Mutations in a minibinder designed against ATG12

The target is the ubiquitin-like protein ATG12 from Caenorhabditis.

Target sequence: MTLPKSTKATPKIPTKTVTLRLKSTTTEIIIRNKEYEVKETDTVAMFLKRIHKEYSLKSDQSLFMYIDGSFSPALDVTFETLAKNYAVRTTGKDIIEFLCNLTPSKG

Starting binder sequence: VSILELFKKLKKNNRTALKQAANYVIYELEDLVRRHHHDHHSRRIAEFEIRLVRRYFRRKIKKGKITISKLRFIFEQSRKSIRYLLHQ

Folding the sequences together gives this model.
Amino acid sequence: MTLPKSTKATPKIPTKTVTLRLKSTTTEIIIRNKEYEVKETDTVAMFLKRIHKEYSLKSDQSLFMYIDGSFSPALDVTFETLAKNYAVRTTGKDIIEFLCNLTPSKG
Amino acid sequence: VSILELFKKLKKNNRTALKQAANYVIYELEDLVRRHHHDHHSRRIAEFEIRLVRRYFRRKIKKGKITISKLRFIFEQSRKSIRYLLHQ
């Protein structure tokens, strides 16, 4: 007589995400999607690459993001680090607000 | 006195210590911009960020909502982003 266990799956721990809320100070680019989800392990550089592709930004354009309307974070910083310092937690969700500005790059 | 030595000395989070640290951070960021080559576009962007940081420090110090540790964190982030912008 055998009584097999019905579940043998090892549960995966889901990667925690951070919600980025973007606001624009200029009209050169319209931020069509105001909220983005990123993994805590993602860096600012990785997110900027995603945005460059999503909005088809030209090589002479740069998106600048100012956390809480104050400073531009380093490209190599993770969203885990930023969330610990700047997130507003709502309903178990970490939210970071960015002020965004699009400017041409130096040629 | 270096900015790192200043942060070591200013371990207290009283308003005087916070204002002193904030002034030194702003001075260091402005000095970084002054030392770069003459790219007017990148300079204007860096100066805009420094104005945002200065306003933020003043606001948070007034409200008692910032620590020496957070001032240091903001300095380190801002310095890196400005250096990248100026290609230093």

All structures and effects described here are computed rather than measured, with each outcome drawn from a comparison of predicted complexes.

Trial 1 introduces L52F, Y56R and Y84H, a large predicted regression from the starting design, which is the initial template (the best design so far). In the template, Leu52 and Tyr56 of binder helix 3 rest against target Ser70, Leu52 also meets target Tyr66, and Tyr84 of helix 4 covers target Leu75. The variant cannot be placed reliably on the target, so its contacts are unknown. Added bulk at 52, a positive charge at 56 or a smaller, more polar ring at 84 could each be responsible.

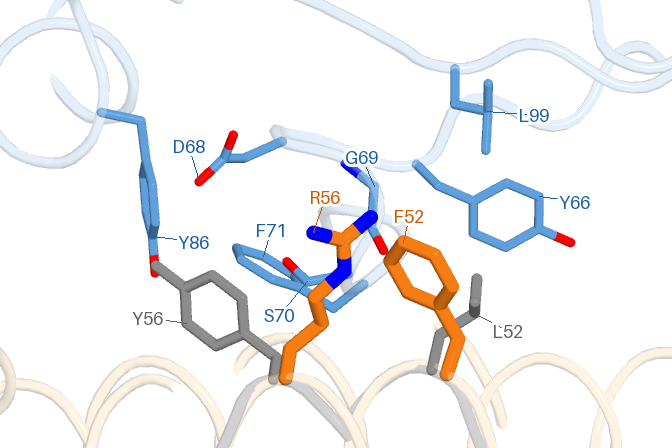
Y56R and L52F laid onto the template's pose near target Tyr66, Ser70 and Tyr86, with old side chains in gray, new ones in orange and target residues in blue. Only one of the repeated predictions is pictured each time, with dashes for its possible hydrogen bonds; only those that persist from model to model count as bonds in the text.

Trial 2 concerns E49V, which is predicted to hurt binding. Glu49, in binder helix 3, lies against target Tyr66, Phe71 and Ser72 and hydrogen-bonds to the Ser72 backbone. Valine only grazes Tyr66, and binder Ile45 also loses contact with target Phe64. A short, branched side chain probably lacks the reach to fill this site, and the template is unchanged.

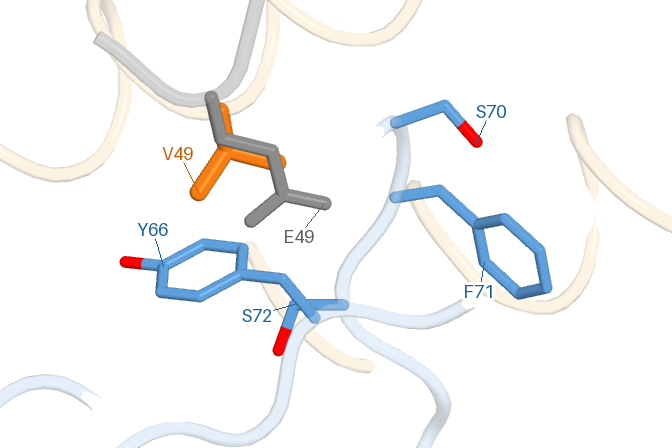
E49V beside target Tyr66, Phe71 and Ser72.

In trial 3, the combination of D39R, I45R and S78D is predicted to be strongly detrimental to binding. In the template, the binder's loop residue Asp39 forms a salt bridge with target Lys106, Ile45 of helix 3 contacts target Phe64, and Ser78 of helix 4 sits at the edge of target Phe71 and Ser72. No dependable pose emerges for the variant. Reversing the charge opposite Lys106 and placing charges beside aromatic rings are plausible causes, but this trial cannot separate them.

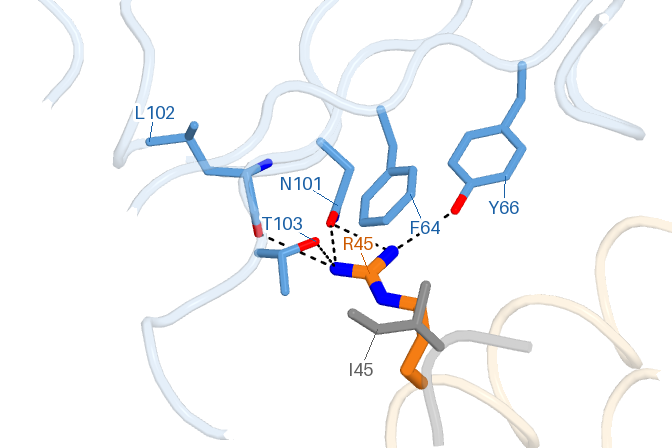
I45R near target Phe64, Tyr66 and Thr103.

In trial 4, the T67S variant's predicted affinity is essentially maintained. This binder loop position makes no lasting contact with the target as either threonine or serine, which may be why the loss of a methyl group matters so little. The mutation is not adopted.

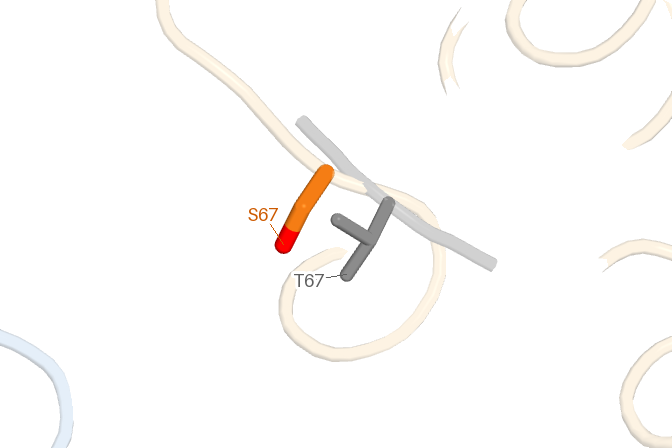
T67S, with no target residue near enough to be drawn.

In trial 5, adding K70G, Q77E and S81Q is expected to make binding much weaker. All three lie in binder helix 4, where each original residue hydrogen-bonds to the target backbone: Lys70 at Asn85, Gln77 at Ala74 and Ser81 at Ser72. Lys70 also leans on target Tyr86, and Gln77 on target Phe71 and Val77. The variant has no trustworthy pose. Glycine removes a side chain and tends to destabilize helices, glutamate lacks the amide's hydrogen-bond donor, and glutamine may be too large at 81, although their separate effects are unknown.

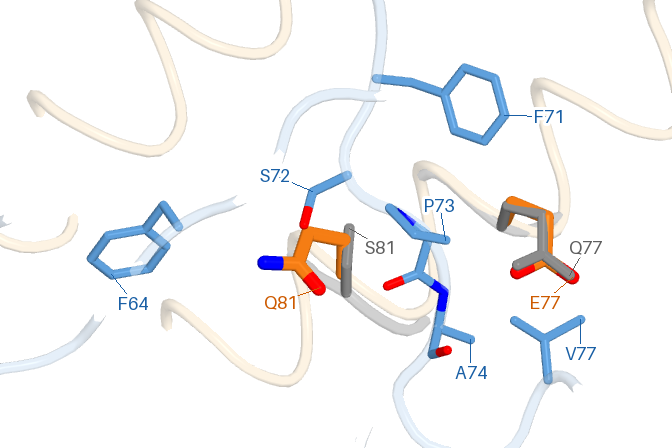
Q77E and S81Q laid onto the template's pose near target Phe71, Ser72, Ala74 and Val77.

In trial 6, E49Q renders the binder a better predicted partner for the target. Gln49 stays against target Tyr66 but gives up the glutamate's contacts with target Phe71 and Ser72. Meanwhile, the hydrogen bond of binder Ser81 shifts from the backbone of target Ser72 to its side chain. Since both valine and glutamine remove the charge, neutrality alone does not account for the gain. The site appears to prefer a side chain that is uncharged yet long enough to lie against Tyr66. E49Q enters the template.

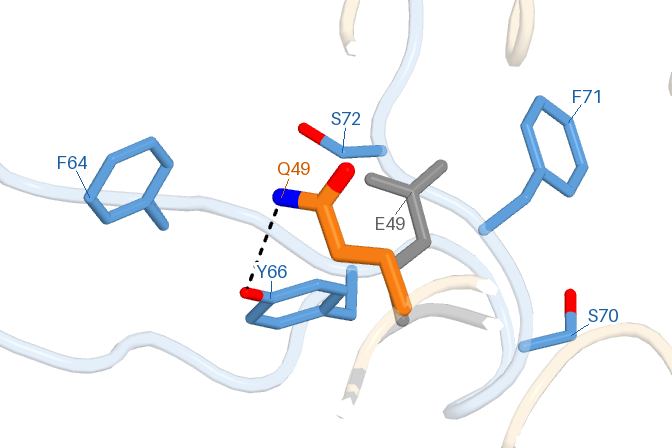
E49Q beside target Tyr66, Phe71 and Ser72.

Trial 7 introduces S81T, a predicted regression from the new template. Ser81 of binder helix 4 nestles against target Ser72 and hydrogen-bonds to it. Threonine keeps a hydroxyl, but bonds to the Ser72 backbone instead and loses the close packing. Its extra methyl group may prevent the fit that serine achieves, and serine is retained.

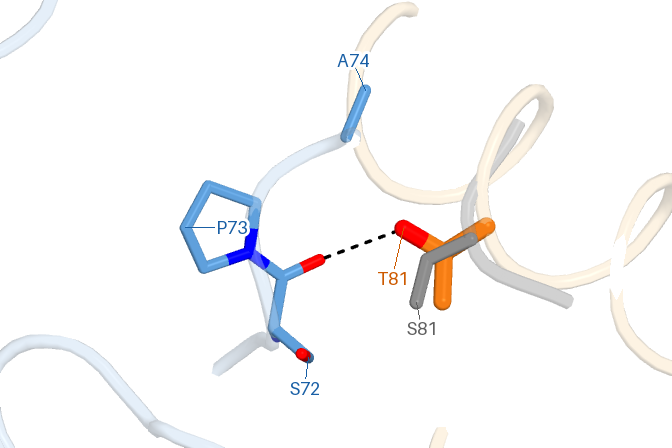
S81T beside target Ser72, Pro73 and Ala74.

Trial 8 concerns H41F, R55H and F73V, which together are predicted to hurt binding severely. In the template, His41 of binder helix 3 hydrogen-bonds to the backbone of target Pro104, while Arg55 has no consistent partner on the target. Phe73 of helix 4 lies against a helical stretch of the target comprising Thr81, Leu82, Asn85 and Tyr86. The variant's placement is too uncertain to read. A phenylalanine side chain cannot make the histidine's bond, and valine would cover far less of the target helix, so either loss could contribute.

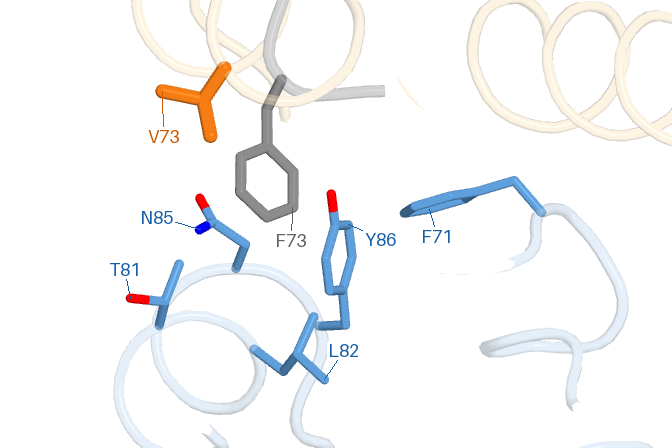
F73V facing target Thr81, Leu82, Asn85 and Tyr86.

In trial 9, I45R alone is predicted to be detrimental to binding. Arginine still reaches target Phe64, as isoleucine does, so the contacts do not explain the decline. A compact hydrophobic group may simply suit this ring better than a flexible, charged one. The loss is milder than in trial 3, suggesting that the other mutations there added to the damage, although the template also differs. Ile45 stays.

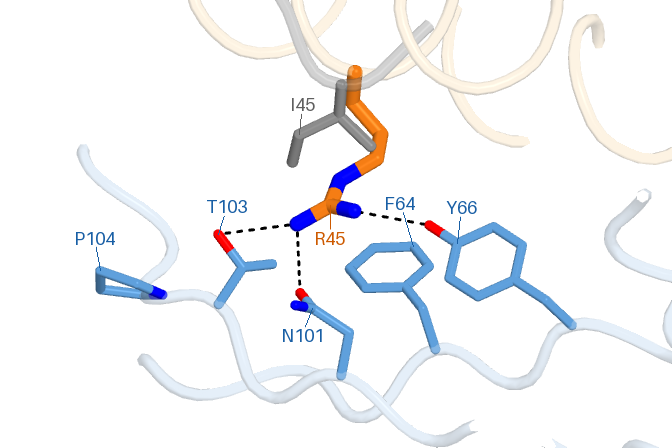
I45R near target Phe64, Tyr66 and Pro104.

In trial 10, the predicted affinity of the variant carrying K12S, D39E and Y56H increases. Binder loop position 12 makes no regular target contact before or after. Asp39 no longer holds its salt bridge in the current template, and the longer Glu39 just brushes target Lys106. His56 lies against target Ser70, as Tyr56 does in the template. A smaller polar ring may fit there better, and the glutamate may add some electrostatic attraction, but the contacts change too little to assign credit. All three mutations join the template.

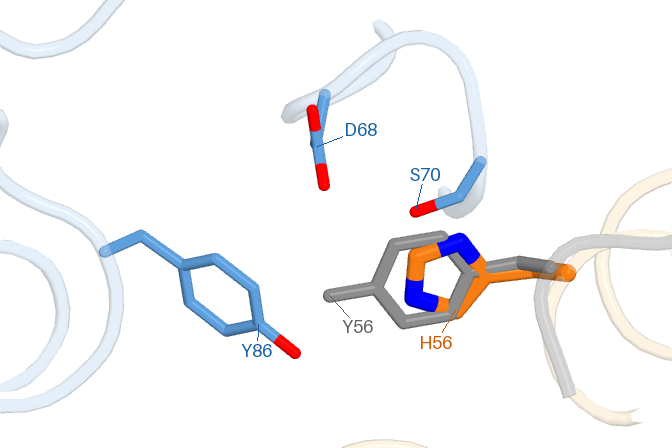
Y56H near target Asp68, Ser70 and Tyr86.

In trial 11, adding E28D, D31E and I74T is expected to make binding tighter. The first two exchange acidic residues in binder helix 2, with no sustained target contact. In helix 4, Ile74 touches target Phe71 and Tyr86, whereas Thr74 keeps the Phe71 contact and hydrogen-bonds to Tyr86. Further hydrogen bonds appear from binder Gln49 to target Tyr66 and from binder His56 to target Ser70 and Tyr86, while binder Phe73 loses a contact it had with target Phe71. Threonine offers both a methyl group for a ring and a hydroxyl for a polar partner, making it the likeliest contributor, though it is not tested alone. All three are carried forward.

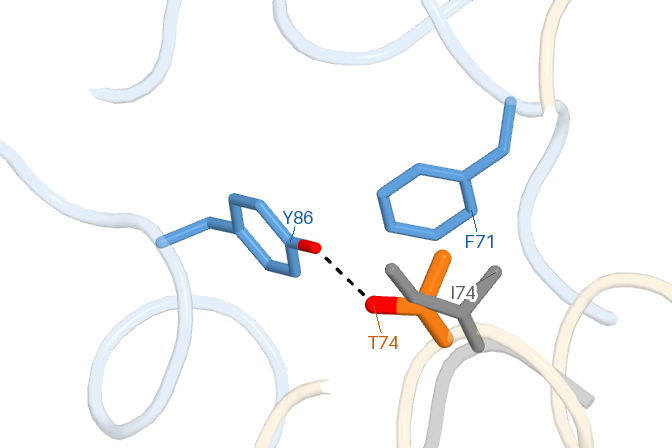
I74T beside target Phe71 and Tyr86.

In trial 12, S42N, T67S and L85V leave the binder neither more nor less potent in the prediction. Binder positions 42, in helix 3, and 67, in a loop, do not engage the target steadily. Val85, in helix 4, preserves the leucine's contact with target Phe64, so a smaller aliphatic side chain appears sufficient. The template remains as it is.

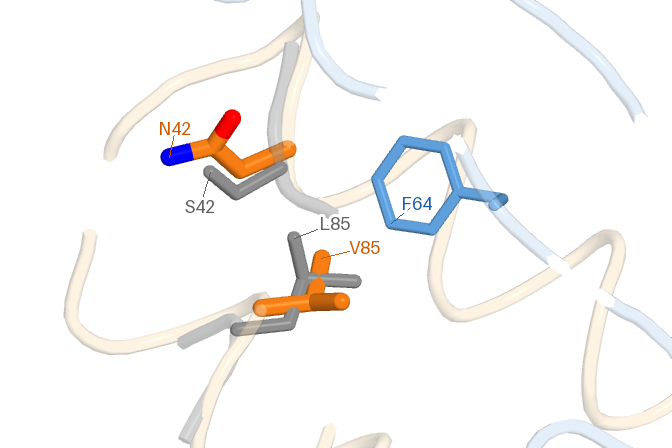
L85V and S42N, shown with target Phe64.

Trial 13 introduces H37K, E47R and L85V, with no appreciable predicted change from the template. The new positive charges, in a binder loop and in helix 3, find no stable partner on the target, and neither do the residues they replace. Val85 again meets target Phe64. The hydrogen bond between binder Gln49 and target Tyr66 disappears, suggesting that this bond is not decisive. None of these mutations is kept.

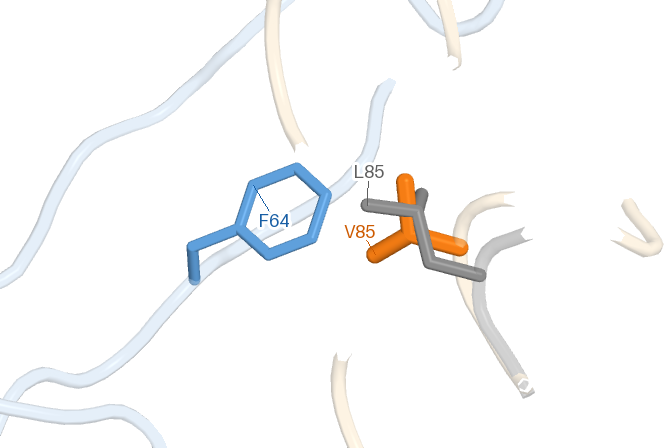
L85V beside target Phe64.

Trial 14 concerns V1M, L6F and S42N, which are predicted to make little difference to binding. These positions, at the binder's N-terminus and in helices 1 and 3, lack persistent target contacts in both designs. Binder His41 loses its hydrogen bond to the backbone of target Pro104 without an evident net cost. The template is retained.

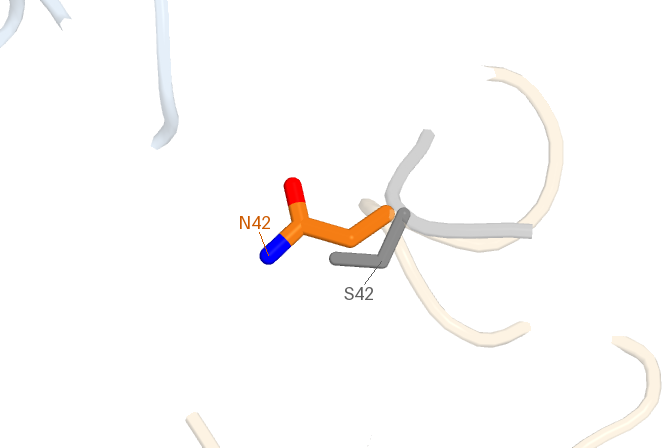
S42N, with no target residue within drawing distance.

In trial 15, the combination of I45K, K70V and L85M is predicted to be highly detrimental to binding. In the template, binder Ile45 and Leu85 both contact target Phe64, and binder Lys70 bonds to the backbone of target Asn85 while resting on target Tyr86. No reliable complex is obtained. Lysine at 45 resembles the arginine that fares poorly in trial 9, and valine at 70 cannot supply the side-chain hydrogen bond. Methionine at 85 is the most conservative change, but it cannot be judged separately.

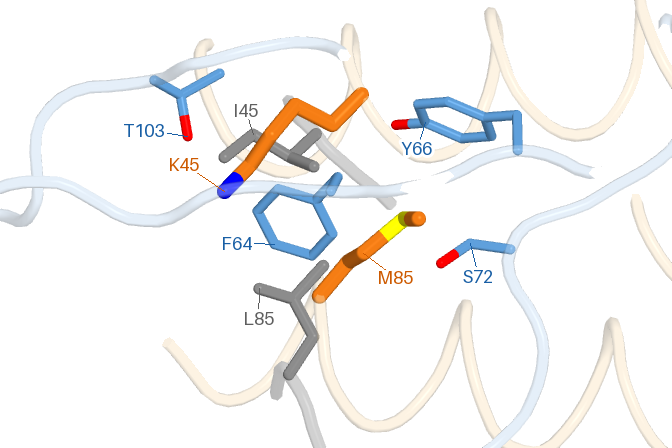
I45K and L85M near target Phe64, Tyr66 and Ser72.

In trial 16, the K19R variant's predicted affinity stays about the same. The mutation preserves a positive charge in binder helix 2, at a position where neither residue holds a contact with the target. It is not adopted.

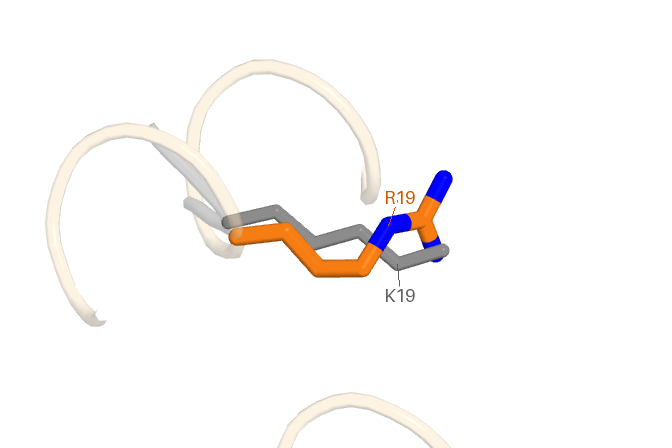
K19R, with no target residue close enough to show.

The best design overall is the template established in trial 11, which carries K12S, E28D, D31E, D39E, E49Q, Y56H and I74T. Its predicted binding is far better than that of the starting design, and its interface is modelled with confidence.

Final binder sequence: VSILELFKKLKSNNRTALKQAANYVIYDLEELVRRHHHEHHSRRIAEFQIRLVRRHFRRKIKKGKITISKLRFTFEQSRKSIRYLLHQ

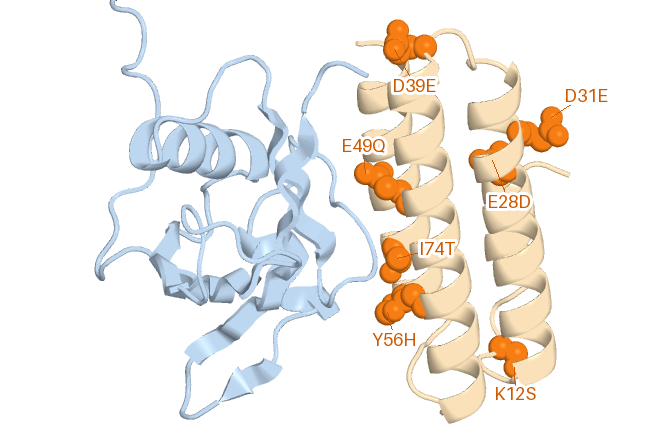
The whole final complex, with the target in pale blue, the binder in pale orange and side chains that differ from the start as orange spheres.

The predictions favor a binder that presents helices 3 and 4 to the target's aromatic residues and to its loop from Ser70 to Val77. Target Phe64 is best met by aliphatic side chains, with isoleucine at binder position 45 and leucine or valine at 85. Target Tyr66 suits a long, neutral glutamine at 49, and target Ser72 a small serine at 81. Around target Ser70 and Tyr86, the favored design uses the hydrogen-bonding residues His56 and Thr74, although both arrive alongside other mutations.

The remaining binder contacts are retained without being tested individually. Hydrophobic packing comes from Leu52 at target Tyr66, Val53 at target Phe71, Phe73 along the target helix and Tyr84 at target Leu75. Binder His41, Lys70 and Gln77 hydrogen-bond to the target backbone, and binder Lys80 pairs with target Asp76. The predictions disfavor a positive charge at binder position 45, valine at 49, threonine at 81 and replacing several of these anchoring residues at once, while mutations away from the interface show no clear benefit of their own.